# Tuning a nanobody against a RelE/ParE family toxin

The target was a type II toxin-antitoxin system RelE/ParE family toxin from Curtobacterium: MEIDWPREFNDQLDRLEADTSPRGRRRLQLLTFMLKRLRDLEEAPVQDTAMIKRVRQSRKHLVWRVSHPYVPGVALRVICWFPPTQDRVVVALFSGDKASMGDVFYDTVGTRADRLIDHWLDETKER

The starting binder was a nanobody: QVQLQESGGGLVQPGGSLRLSCAASGTRFRLLELGWYRQAPGKERELVASIFIPGDPDYAESVEGRFTISRDNVKNTLYLQMNSLKPEDTAMYYCRDVIRNSWGQGTQVTVSS

Predicted structure:
Amino acid sequence: MEIDWPREFNDQLDRLEADTSPRGRRRLQLLTFMLKRLRDLEEAPVQDTAMIKRVRQSRKHLVWRVSHPYVPGVALRVICWFPPTQDRVVVALFSGDKASMGDVFYDTVGTRADRLIDHWLDETKER
Amino acid sequence: QVQLQESGGGLVQPGGSLRLSCAASGTRFRLLELGWYRQAPGKERELVASIFIPGDPDYAESVEGRFTISRDNVKNTLYLQMNSLKPEDTAMYYCRDVIRNSWGQGTQVTVSS
Repeated sequence: MEIDWPREFNDQLDRLEADTSPRGRRRLQLLTFMLKRLRDLEEAPVQDTAMIKRVRQSRKHLVWRVSHPYVPGVALRVICWFPPTQDRVVVALFSGDKASMGDVFYDTVGTRADRLIDHWLDETKER
Repeated sequence: QVQLQESGGGLVQPGGSLRLSCAASGTRFRLLELGWYRQAPGKERELVASIFIPGDPDYAESVEGRFTISRDNVKNTLYLQMNSLKPEDTAMYYCRDVIRNSWGQGTQVTVSS
């Protein structure tokens, strides 16, 4: 798969990179691990796997979350989308720490994903 | 798709310096894992330097202490500062986005007296 992301994902990378503590470095390593997992996919998922699961709160688009193996004190997820019109493309939309408010933002996750998908579509179509 | 374009190669005398640049087009991208590779005549392409956030840069033993990899996230540009150049550094130099497995076209570096 070719991995891509909207410009807003760069803001999250900047914030993670600014944390030079061992924990901040570990979070960036785990994020990169999840991005490499997406890159290495041969095709878009059709069902849940151990590390890639459907986000049920998304109603407009098929949105997925990527996890990493257990690490104490860190539980990152990457929210991603597989464009139906572009074979072999995966879009990393945003990341978050599961410990920090998963259930409270179910509706917000779907709206956020839709907005970021629209931004990515605008960026790629207007080149 | 990220496209990469190298520049800054040329002819230089032994002991001289060059600074290579790799510009990423499609400017919405942030590069997480980036590398410089080189291929000398009759040899296989080899890693010269890589930078991986949040880790420290890695260097091939043959260039450590002489070459410095860096990046500018605002300009989406990767750099390779090459000091104390030797004839054995003569090669085509390529940049790579490791996450997307994308390569540049290359820039020639020639070190000769």

The site covered the toxin's N-terminal strand and loop (Glu2 to Pro6), a helical stretch with acidic Asp14 and Glu17, and another bearing Arg25, Lys36 and Arg39. Numbering is sequential along each chain, with no antibody scheme applied.

Every structure and binding effect here came from computer prediction rather than measurement. Each design was built on, and compared with, the best so far: the baseline.

## CDR2 and the toxin's helices

The variant with the nanobody's isoleucine 53 changed to leucine looked like a better binder in the prediction. Isoleucine had rested against the toxin's Glu17 and Leu28, while leucine kept Leu28 and reached Arg25. Branching farther from the backbone may have let the same hydrophobic bulk fit more comfortably. Leu53 entered the baseline.

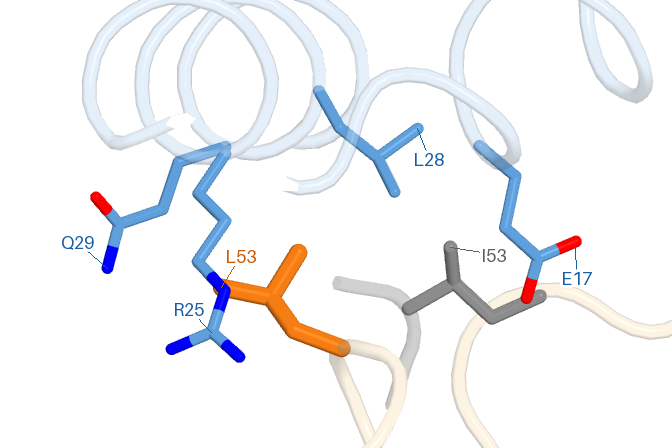
Isoleucine 53 to leucine near the toxin's Glu17, Arg25, Leu28 and Gln29, with the old side chain gray, the new one orange and target residues blue. Only one of the repeated predictions is pictured each time, with dashes for its possible hydrogen bonds; only those that persist from model to model count as bonds in the text.

## CDR1, from the acidic patch to Trp5

Modeling arginine 30 to lysine in CDR1 appeared to enhance binding. Both side chains formed salt bridges with the toxin's Asp14 and Glu17 and touched Leu13, but lysine also lay closely along the acidic pair. Its slimmer tip probably suited the patch, and the change was kept.

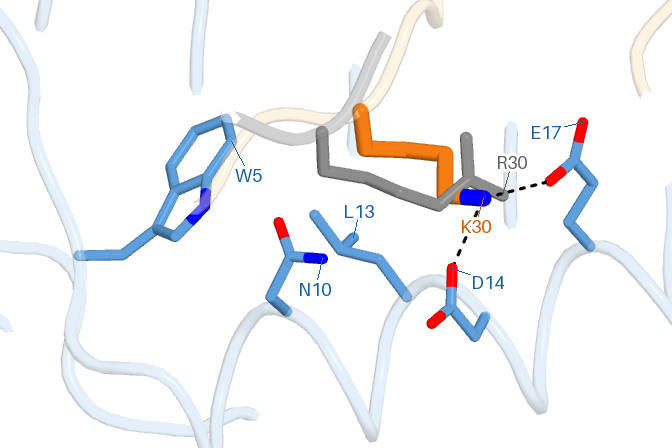
Arginine 30 to lysine, with the toxin's Asn10, Leu13, Asp14 and Glu17.

With phenylalanine 29 changed to histidine, binding was expected to be stronger. Phenylalanine had offered only a backbone hydrogen bond to the toxin's Asn10, whereas histidine hydrogen-bonded to Asp4 and leaned against Trp5. A compact polar ring seemed suited to these mixed neighbors, and His29 was carried forward.

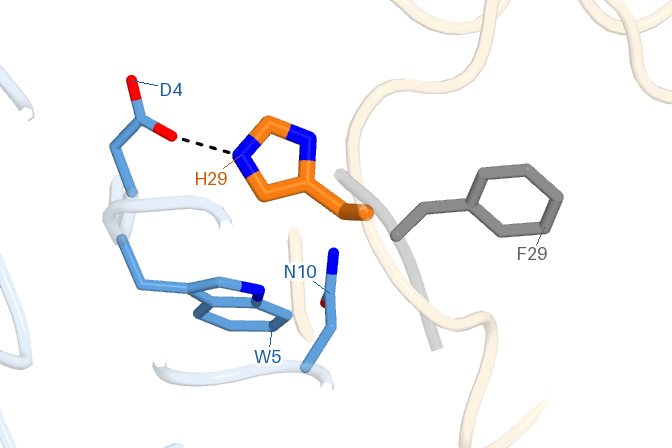
Phenylalanine 29 to histidine, with the toxin's Asp4, Trp5 and Asn10.

Changing leucine 32 to isoleucine gave a predicted binder neither better nor worse than the baseline. Isoleucine kept the hydrophobic contact with the toxin's Leu13 and added Trp5, to no clear benefit. Leucine stayed.

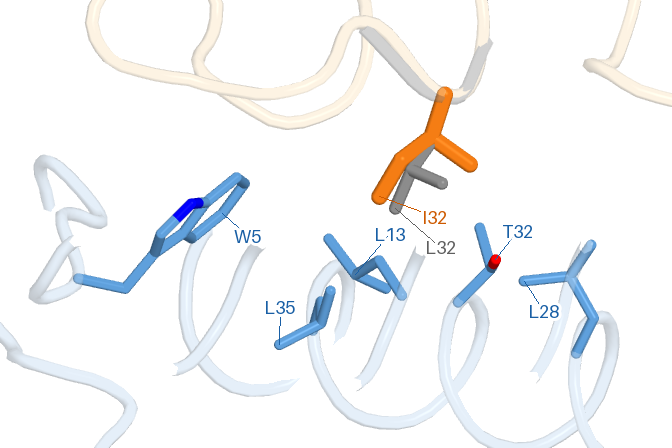
Leucine 32 to isoleucine, with the toxin's Trp5, Leu13, Leu28, Thr32 and Leu35.

## CDR3, the N-terminal strand and Arg39

The next design paired arginine 96 to glutamate with arginine 100 to lysine, and appeared to impair binding in the model. Glu96 removed a like-charge pairing with the toxin's Arg39 but found no lasting partner. Lys100 kept a hydrogen bond to the toxin's Ile3 backbone, traded a salt bridge with Glu2 for one with Asp4, and lost contact with Trp5. Neither change could be blamed individually, and both were dropped.

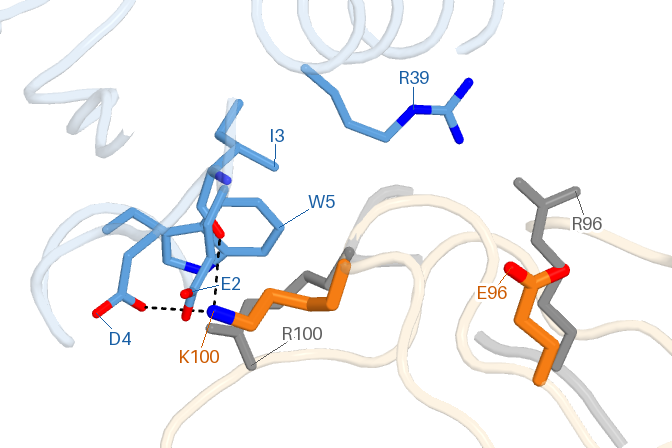
Arginine 96 to glutamate and arginine 100 to lysine, with the toxin's Glu2, Ile3, Asp4, Trp5 and Arg39.

For asparagine 101 to serine, the expectation was much weaker binding. Both residues merely grazed the toxin's Arg39, so the contacts did not explain the drop. Asn101 remained.

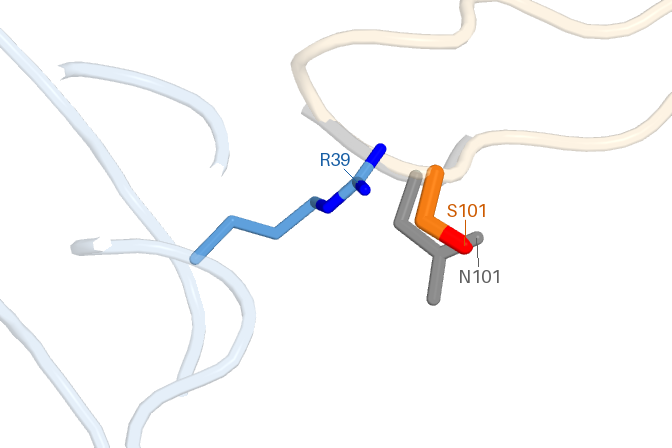
Asparagine 101 to serine, with the toxin's Arg39.

## CDR1 and its polar partners

The lysine 30 to asparagine variant was predicted to be a far worse binder. Lysine had bridged to the toxin's Asp14 and Glu17, but with asparagine the model could not place the nanobody reliably. Since arginine had also made those bridges, a long, positive side chain was probably the requirement. Lys30 stayed.

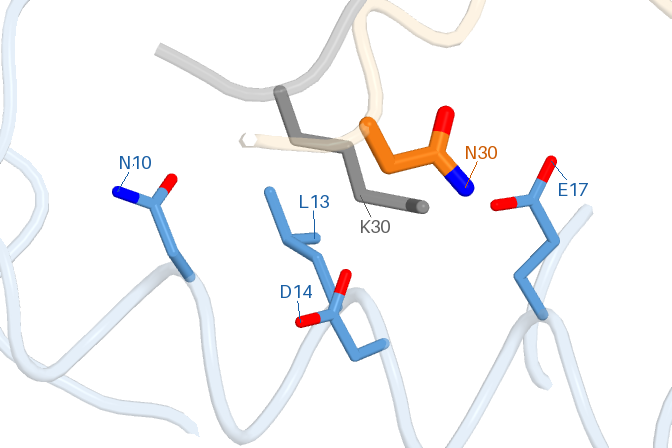
Lysine 30 to asparagine, with the toxin's Asn10, Leu13, Asp14 and Glu17.

Modeled together, histidine 29 to asparagine and leucine 53 to isoleucine appeared to damage binding severely. Asn29 kept the hydrogen bond to the toxin's Asp4 and added bonds to Trp5 and Asn10, while Ile53 moved from Arg25 to Glu17. Isoleucine had already fared worse there, so the loss could not be pinned on asparagine. Extra hydrogen bonds did not save the pair, which was discarded.

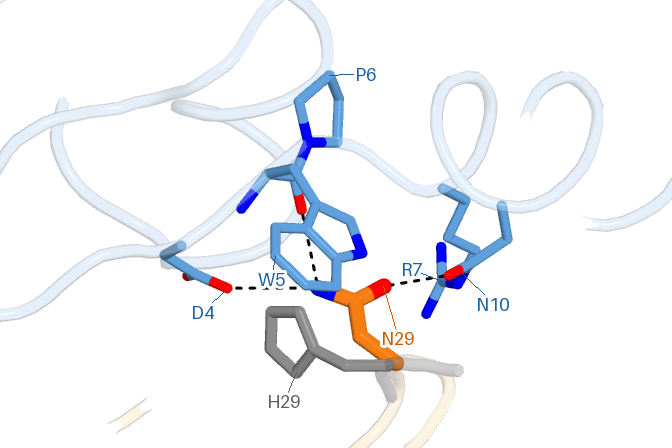
Histidine 29 to asparagine, with the toxin's Asp4, Trp5, Pro6, Arg7 and Asn10.

With leucine 32 changed to proline, binding was expected to weaken. Proline touched the toxin's Trp5 and Leu13, just as isoleucine had, but the nanobody's Lys30 no longer lay against Glu17. Proline's rigid backbone may have disturbed the loop, and it was not kept.

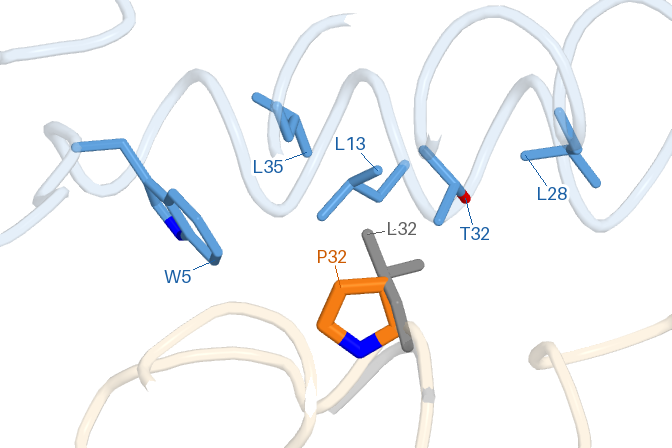
Leucine 32 to proline, with the toxin's Trp5, Leu13, Leu28, Thr32 and Leu35.

Arginine 28 to glutamine looked like a worse binder in the prediction. Arginine had formed salt bridges with the toxin's Asp4 and Glu123, hydrogen-bonded to the Trp5 backbone and touched Arg7. Shorter, neutral glutamine retained only a backbone hydrogen bond to Asn10, suggesting that charge and reach mattered. Arg28 stayed.

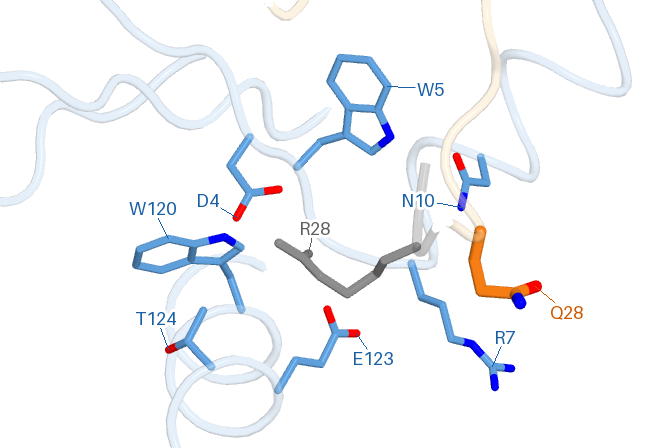
Arginine 28 to glutamine, with the toxin's Asp4, Trp5, Arg7, Asn10 and Glu123.

When histidine 29 to tyrosine was modeled, binding appeared to suffer greatly. Tyrosine preserved the contacts with the toxin's Asp4 and Trp5 and added a hydrogen bond to Arg127, so no lost contact accounted for the result. Phenylalanine had also trailed histidine, hinting that larger rings fit poorly. His29 was retained.

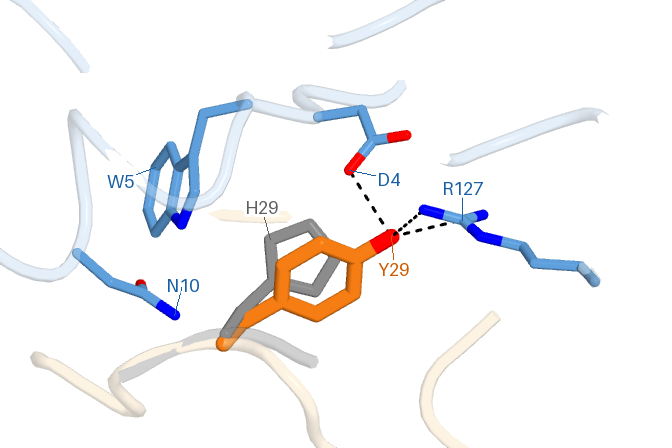
Histidine 29 to tyrosine, with the toxin's Asp4, Trp5, Asn10 and Arg127.

## The tip of CDR3

For arginine 100 to leucine, expected binding was on par with the baseline's. Leucine gave up the contacts with the toxin's Glu2, Trp5 and Ile3 backbone, and only brushed Ile3. Those interactions apparently contributed little overall, although Arg100 stayed.

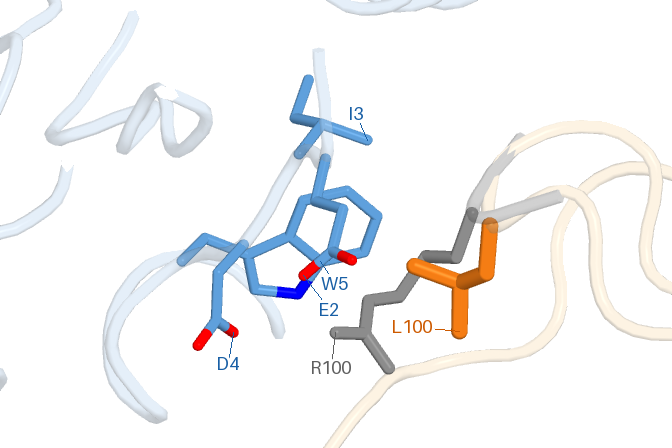
Arginine 100 to leucine, with the toxin's Glu2, Ile3, Asp4 and Trp5.

The isoleucine 99 to tyrosine variant was predicted to bind far worse. Isoleucine had nestled among the toxin's Trp5, Thr32, Leu35 and Lys36. Tyrosine left Trp5 and Thr32 for Ile3 and Arg39, and the nanobody's Glu33 switched its salt bridge from Lys36 to Arg39. The ring was probably too bulky for this spot, so Ile99 remained.

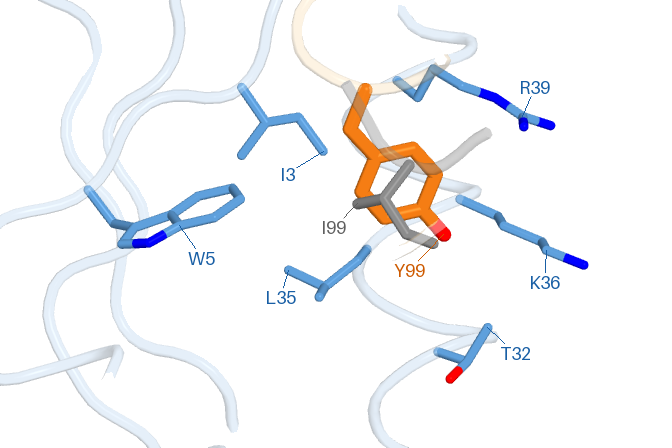
Isoleucine 99 to tyrosine, with the toxin's Ile3, Trp5, Thr32, Leu35, Lys36 and Arg39.

## Around the toxin's Leu28, Thr32 and Leu35

In the model, phenylalanine 52 to leucine in CDR2 appeared to improve binding. Phenylalanine had pressed against the toxin's Leu28, Gln29 and Thr32, while leucine only skimmed the latter two. The contacts did not explain the gain, though a smaller side chain may have eased crowding. Leu52 joined the baseline.

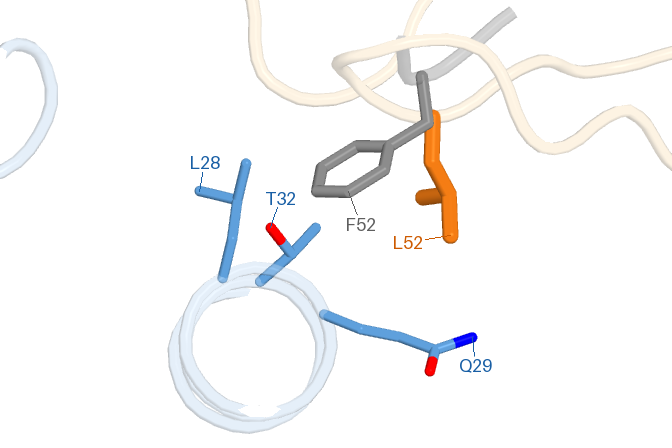
Phenylalanine 52 to leucine, with the toxin's Leu28, Gln29 and Thr32.

With isoleucine 99 changed to aspartate, much weaker binding was expected. Aspartate abandoned the toxin's Trp5 and Lys36 for a salt bridge with Arg39. The nanobody shifted, and its Arg28 lost the bridge to Glu123. Alongside the tyrosine result, this suggested a need for a modestly sized hydrophobic residue. Ile99 stayed.

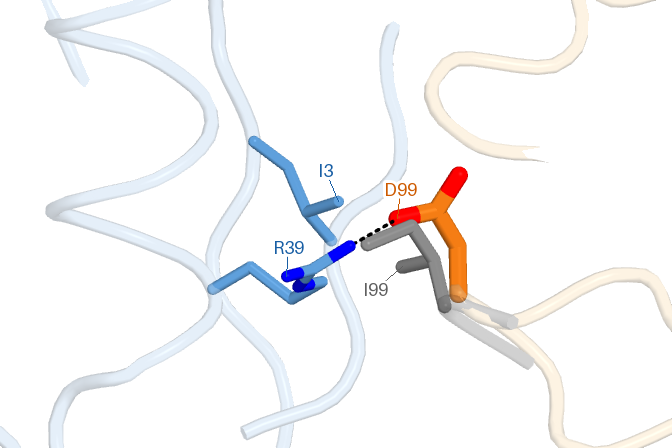
Isoleucine 99 to aspartate, with the old binder laid onto the new pose and the toxin's Ile3 and Arg39 drawn.

Combining leucine 32 to isoleucine with proline 54 to asparagine produced a better predicted binder. Ile32 again added the toxin's Trp5 to its Leu13 contact, position 54 moved from Arg25 to Leu28, and the nanobody's Leu52 settled against Leu28 too. Ile32 had been neutral on an earlier baseline, which pointed toward Asn54, but that change was never tested alone. Both were kept.

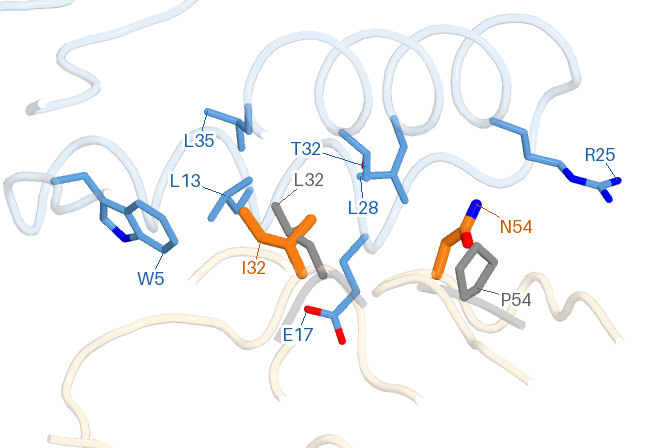
Leucine 32 to isoleucine and proline 54 to asparagine, with the toxin's Trp5, Leu13, Arg25 and Leu28.

## CDR3 beside Arg39

Modeling arginine 96 to tryptophan appeared to leave binding unaffected. Tryptophan removed the like charge beside the toxin's Arg39 but made only glancing contact, suggesting that the repulsion had cost little. Arg96 stayed.

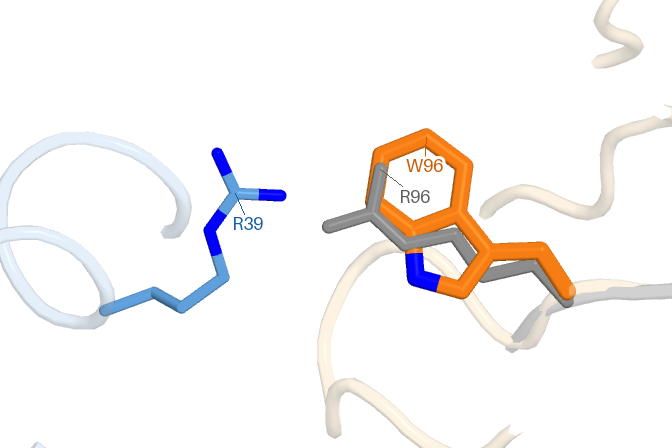
Arginine 96 to tryptophan, with the toxin's Arg39.

For asparagine 101 to lysine, binding was expected to roughly match the baseline's. Lysine lay closer against the toxin's Arg39, while the nanobody's Ile99 lost Leu35 and its Arg100 lost Trp5. These shifts may have offset one another, and Asn101 remained.

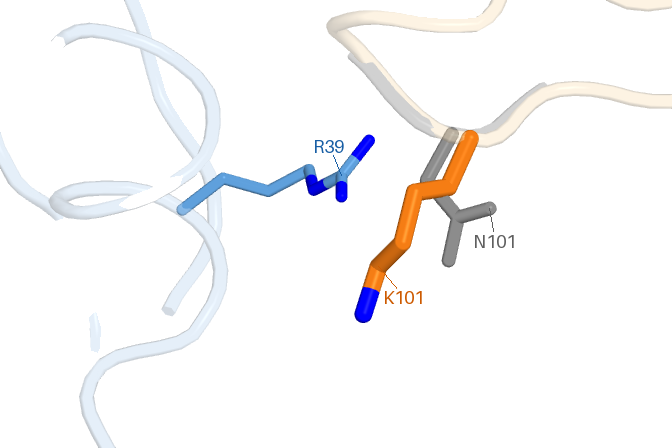
Asparagine 101 to lysine, with the toxin's Arg39.

## The resulting interface

The best design carried His29, Lys30, Ile32, Leu52, Leu53 and Asn54. It was predicted to bind far better than the starting nanobody, with a confidently modeled interface.

Its sequence was: QVQLQESGGGLVQPGGSLRLSCAASGTRHKLIELGWYRQAPGKERELVASILLNGDPDYAESVEGRFTISRDNVKNTLYLQMNSLKPEDTAMYYCRDVIRNSWGQGTQVTVSS

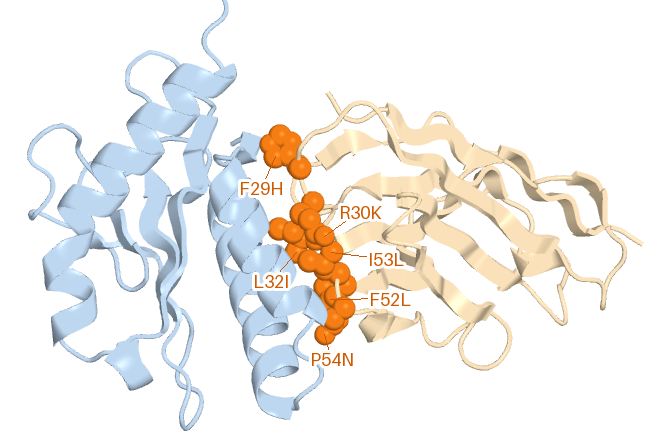
The final complex, with the toxin pale blue, the nanobody pale orange and side chains that differ from the start as orange spheres.

## What this target wants

The predictions favored long, positive side chains in CDR1: arginine at 28 for the toxin's Asp4 and Glu123, and lysine at 30 for Asp14 and Glu17. Between them, histidine did best against Asp4 and Trp5. Medium-sized aliphatic residues suited the rest, with isoleucine or leucine at 32 by the toxin's Leu13, isoleucine at 99 by Trp5, Leu35 and Lys36, and leucines at 52 and 53 against the helices. Asn54 was favored in company with Ile32.

The nanobody's positions 96 and 100 each tolerated a hydrophobic replacement, though glutamate and lysine there fared worse together. The predictions argued against neutral amides at 28 or 30, larger rings at 29, proline at 32, tyrosine or aspartate at 99, and serine at 101.